# Ranking nanobody variants against a DUF3768 protein

The target is a DUF3768 domain-containing protein from Alphaproteobacteria.

Target sequence: MDMTDHTNDSPMPKAQSERIRDLNDRFRRFELSGTHVATPSIINMGPQAVRDIMLAVASFDDFTADNDPYGEHDFGDITYNDQRIFWKIDYYNRDMSAGSEDPANPQLTTRVMTVFLASEY

Starting nanobody, numbered sequentially rather than by an antibody scheme: EVQLLESGGGEVQPGGSLRLSCAASGFTGTFDIMSWYRQAPGKQREWVSTISSSGRTYYAESVKGRFTISRDNAKNTLYLQMSSLRAEDTAVYYCAALNLYILEDEGYWINAKKYWGQGTLVTVKP

Every structure and outcome here comes from a model's prediction, and none from experiment.

1. Binder Arg56, in CDR2, has no stable target contact. How should p.Arg56Ile rank against the starting design? Above it in predicted binding, so it becomes the incumbent. Ile56 only grazes target Leu55, though a nonpolar side chain may suit that neighbor better than a charged one.

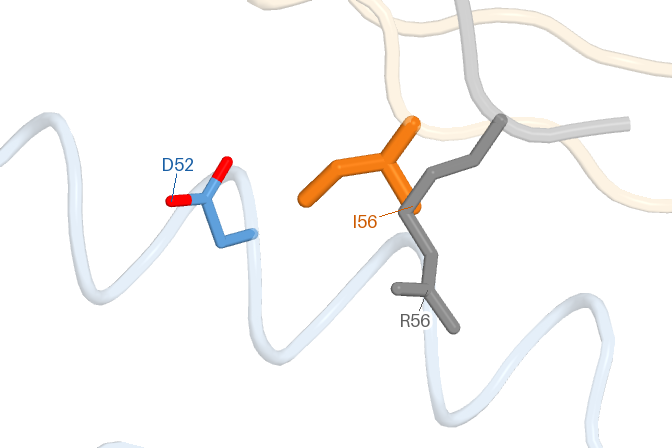
The p.Arg56Ile change near target Asp52, with the old side chain gray, the new one orange and the target blue. The close-ups each come from a single predicted structure, whose polar contacts are dashed; some don't hold up in repeat predictions, and the text doesn't count them.

2. In CDR3, binder Tyr108 rests on target Pro40 and Ile43 and shares a backbone hydrogen bond with Ala38. What would you expect from p.Tyr108Phe? Expect roughly unchanged binding; the incumbent stays. Phenylalanine keeps all these contacts, suggesting that the hydroxyl adds little.

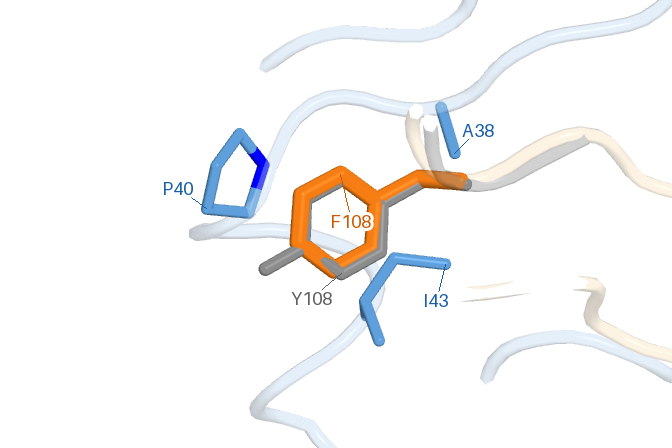
The p.Tyr108Phe change beside target Ala38, Pro40 and Ile43.

3. Binder Trp109, in CDR3, lies against Thr35 and Val37 on a target strand. Does p.Trp109Arg improve binding, or is it a liability? It improves predicted binding and is carried forward. Arginine only brushes target Thr35, His36 and Val37, so the contacts do not explain the gain.

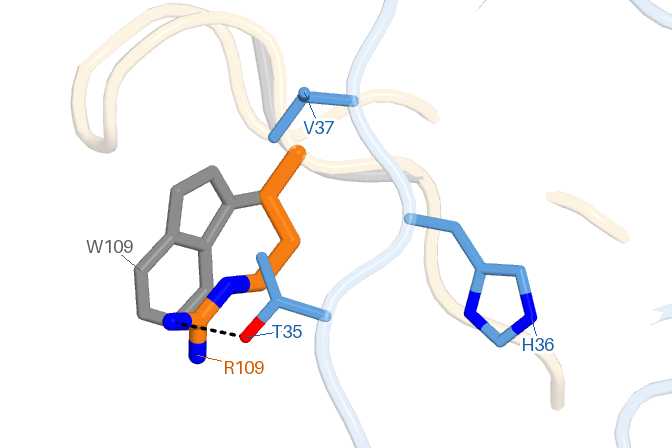
The p.Trp109Arg change beside target Thr35, His36 and Val37.

4. Binder Ser52, in CDR2, just reaches target Leu55. True or false: p.Ser52Phe would favor binding. False; predicted binding is about the same, and serine stays. The ring meets target Arg29, Ala58 and Ser59, while other contacts shift: target Glu31, for example, hydrogen-bonds to binder Thr50 instead of Tyr37. Gains and losses may cancel.

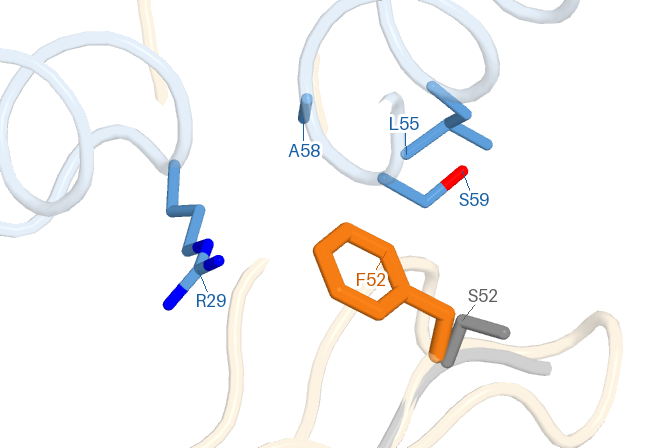
The p.Ser52Phe change among target Arg29, Leu55, Ala58 and Ser59, with the old binder superimposed on the new pose.

5. Binder Arg109 skims the target strand from Thr35 to Val37. How should p.Arg109Leu rank against the incumbent? Below it, by prediction, so arginine stays. Leucine settles against target Val37, and binder Ile110 gains packing with target His36. Since tryptophan and leucine both pack more yet trail arginine, this position may prefer polarity or positive charge.

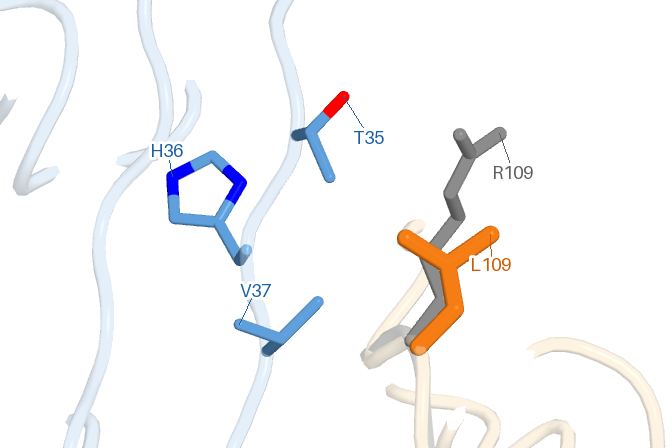
The p.Arg109Leu change beside target Thr35, His36 and Val37.

6. Binder Ile110, in CDR3, sits against target Val50 and Met54 and shares a backbone hydrogen bond with His36. What would you expect from p.Ile110Phe? Expect much weaker binding; the incumbent stands. The new residue keeps those contacts and also presses on target His36, Val37 and Ala38. Contacts appear elsewhere too, but binder Leu100 loses its packing with target Arg51. The ring is probably too bulky to fit without disturbing the interface.

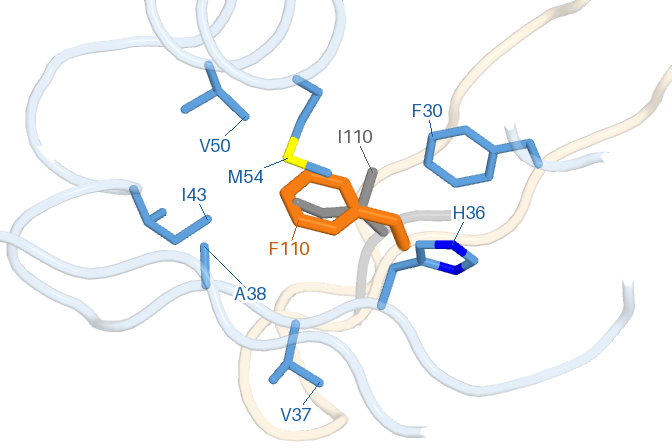
The p.Ile110Phe change among target Phe30, His36, Val37, Ala38, Ile43, Val50 and Met54.

7. Binder Ala112, in CDR3, leans on Phe30 in a target loop. Does p.Ala112Val improve binding, or is it a liability? It is a predicted liability and is dropped. Valine still meets target Phe30, and binder Ile110 gains packing with target His36. No lost contact explains the result, but a branched side chain may crowd this spot.

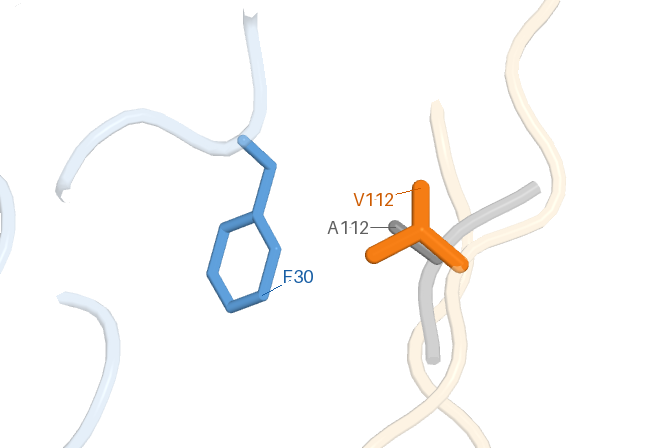
The p.Ala112Val change beside target Phe30.

8. Binder Tyr108 still contacts target Ala38, Pro40 and Ile43. True or false: p.Tyr108Val would favor binding. False; modelled binding hardly moves, and tyrosine stays. Valine keeps the backbone bond to target Ala38 and the packing with Ile43 but gives up Pro40, while binder Ile102 loses target Val50. The contacts common to tyrosine, phenylalanine and valine probably matter more than a ring.

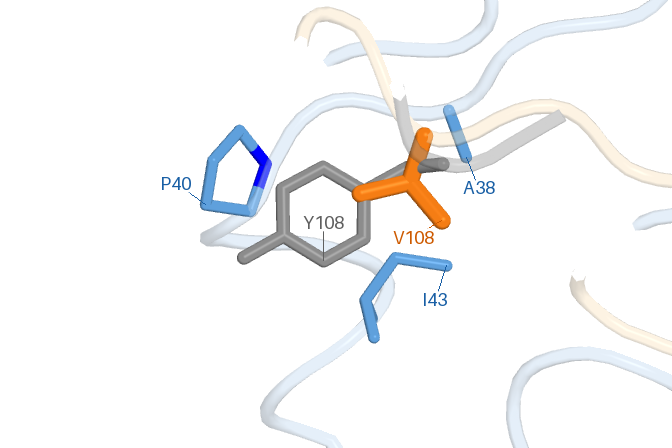
The p.Tyr108Val change beside target Ala38, Pro40 and Ile43.

9. Binder Lys114, in CDR3, lightly touches target Arg29, Phe30 and Glu31. How should p.Lys114Gln rank against the incumbent? Level with it in the predictions, so lysine stays. Glutamine grazes only target Phe30, suggesting that a positive charge near target Glu31 contributes little here.

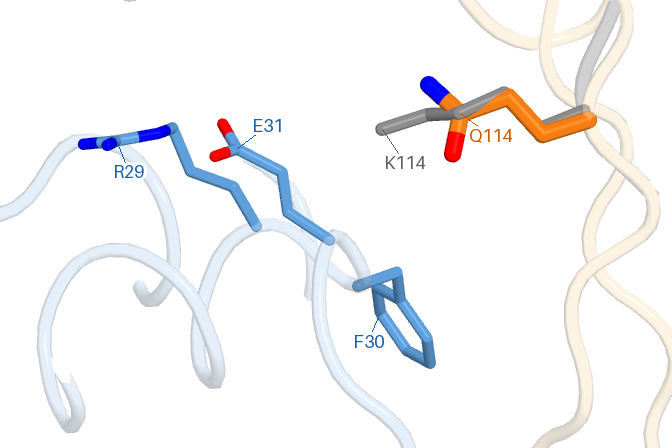
The p.Lys114Gln change beside target Arg29, Phe30 and Glu31.

10. Binder Ser53, in CDR2, makes no consistent contact with the target. What would you expect from p.Ser53Asp? Expect stronger binding; this design becomes the incumbent. Aspartate forms a salt bridge with Arg51 on a target helix. That arginine already pairs with binder Asp32, and the added charge complementarity likely explains the gain.

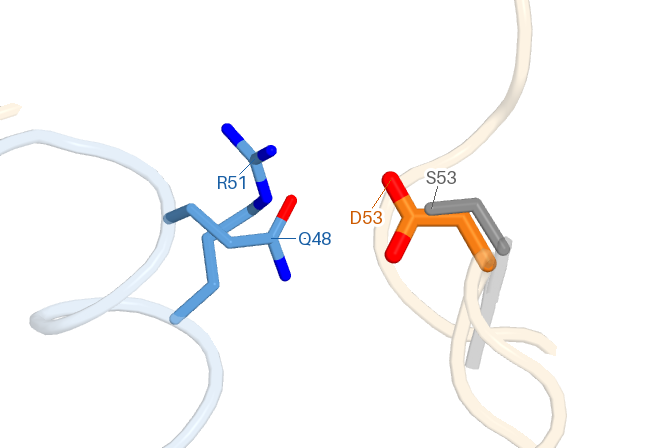
The p.Ser53Asp change beside target Gln48 and Arg51.

11. Binder Tyr101, in CDR3, has no lasting partner on the target. Does p.Tyr101Asp improve binding, or is it a liability? Neither; it is predicted to be neutral and is not kept. Aspartate finds no partner either, which probably explains why such different side chains are interchangeable.

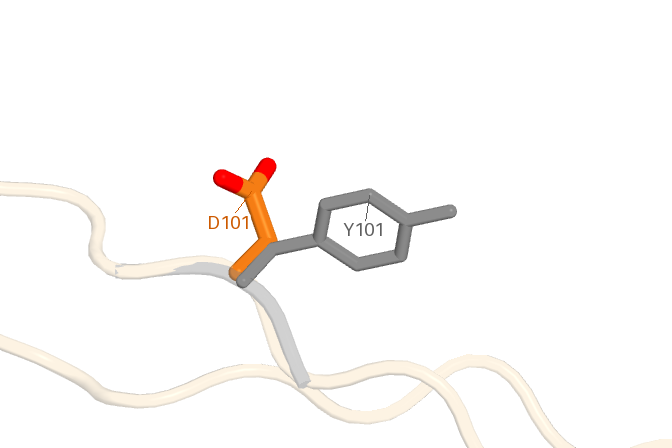
The p.Tyr101Asp change, with no target residue near enough to draw.

12. In the incumbent, Ile110 nestles against target Phe30 and Met54 and keeps its backbone bond to His36. True or false: p.Ile110Asn would favor binding. False; it is predicted to disfavor binding strongly, and isoleucine stays. The model cannot place this variant reliably, so its contacts are unknown. A polar amide is probably costly to bury in this hydrophobic patch. Together with the phenylalanine result, this suggests that both shape and hydrophobicity matter.

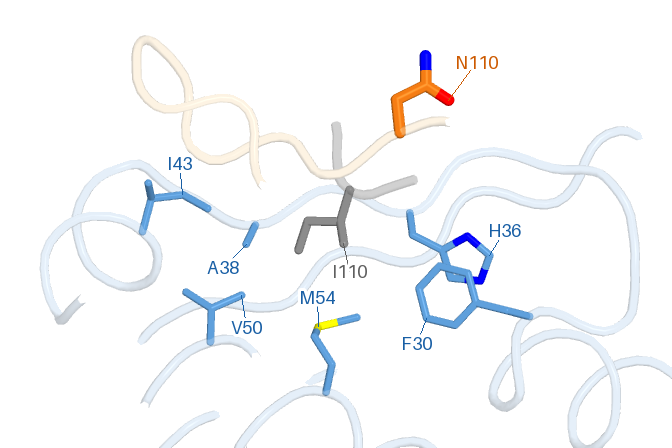
The p.Ile110Asn variant superimposed on the earlier design's pose, among target Phe30, His36, Ala38, Ile43, Val50 and Met54.

13. Binder Asp53 makes a salt bridge with target Arg51. How should p.Asp53Trp rank against the incumbent? Far below it in predicted binding, so aspartate stays. Tryptophan lies against target Gln48 and hydrogen-bonds to it, and binder Arg109 gains packing with target Thr35. These contacts apparently cannot replace the lost salt bridge, and the ring's bulk may add to the cost.

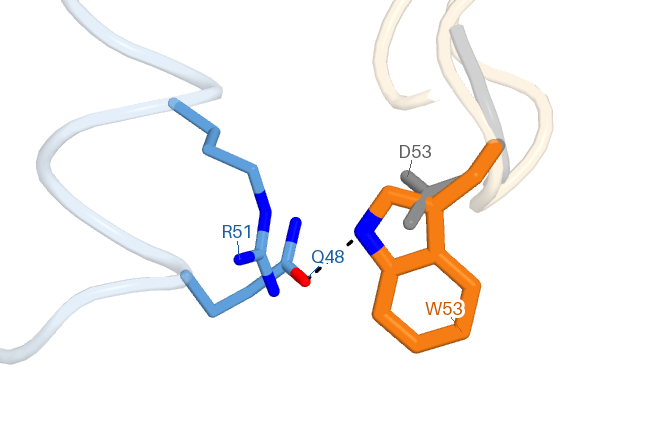
The p.Asp53Trp change beside target Gln48 and Arg51.

14. Binder Ile33, in CDR1, rests against Leu55 on a target helix. What would you expect from p.Ile33Val? Expect much the same binding; the incumbent remains. The shorter valine only just reaches target Leu55, so close packing from this position seems dispensable.

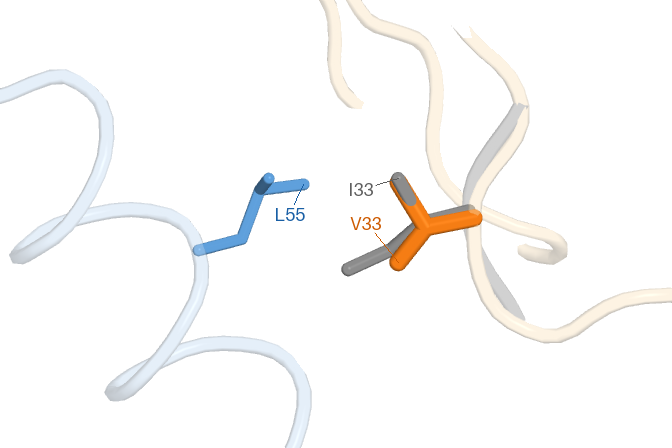
The p.Ile33Val change beside target Leu55.

15. Binder Gly107, in CDR3, grazes target Val37. Does p.Gly107Trp improve binding, or is it a liability? Neither, by prediction, so glycine stays. Tryptophan makes only glancing contact with target Val37 and Ala38, while binder Arg109 gains packing with target Thr35. The large ring probably buries too little surface to help.

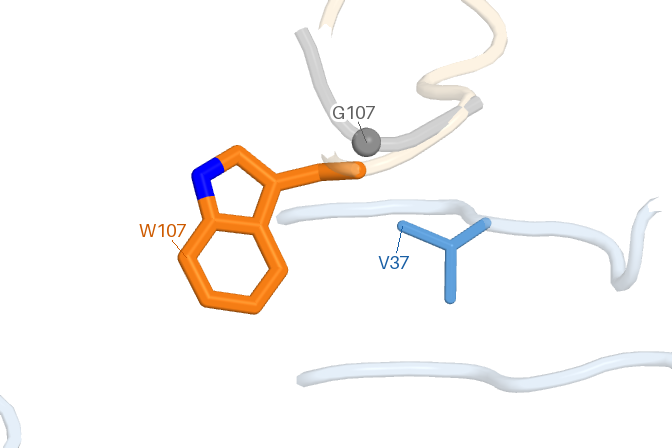
The p.Gly107Trp change beside target Val37.

The best design overall is design 10, p.Arg56Ile + p.Trp109Arg + p.Ser53Asp. It ranks far above the start in predicted binding, and its interface is modelled with confidence.

Final sequence: EVQLLESGGGEVQPGGSLRLSCAASGFTGTFDIMSWYRQAPGKQREWVSTISDSGITYYAESVKGRFTISRDNAKNTLYLQMSSLRAEDTAVYYCAALNLYILEDEGYRINAKKYWGQGTLVTVKP

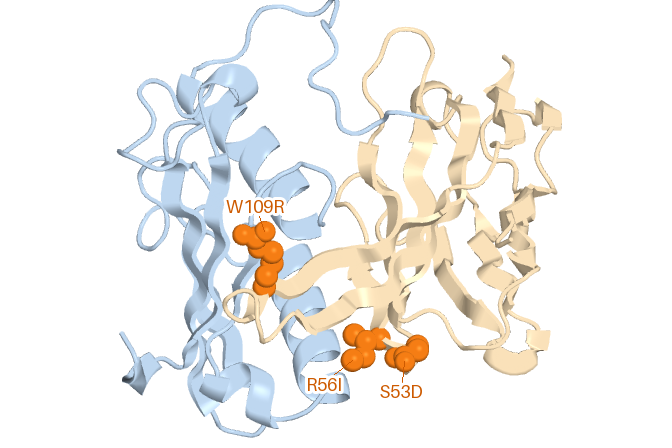
The final complex, with the target pale blue, the binder pale orange and the side chains of p.Arg56Ile + p.Trp109Arg + p.Ser53Asp as orange spheres.

What does this target want from a binder? The predictions favor a CDR3 that pairs with the target strand, through backbone bonds from binder positions 108 and 110 to target Ala38 and His36. Alongside, binder Leu100, Ile102, Ile110 and Ala112 cover the hydrophobic surface of target Phe30, Ile43, Val50 and Met54. Of the side chains tried, isoleucine suits binder position 110 best, and the small alanine suits 112.

Around this core, the predictions favor aspartate at binder position 53 to join Asp32 at target Arg51, isoleucine over arginine at binder position 56, and arginine over tryptophan or leucine at 109. Framework residues Tyr37, Trp47 and Lys64 meet target Glu31, Arg29 and Asp61 respectively, though no design tests them directly. Binder positions 33, 52, 101, 107, 108 and 114 tolerate the changes tried without benefiting.

The predictions argue against an aromatic or polar residue at binder position 110, extra bulk at 112, and trading the salt bridge at 53 for a large ring. They favor fit and matched charge over simply adding contacts.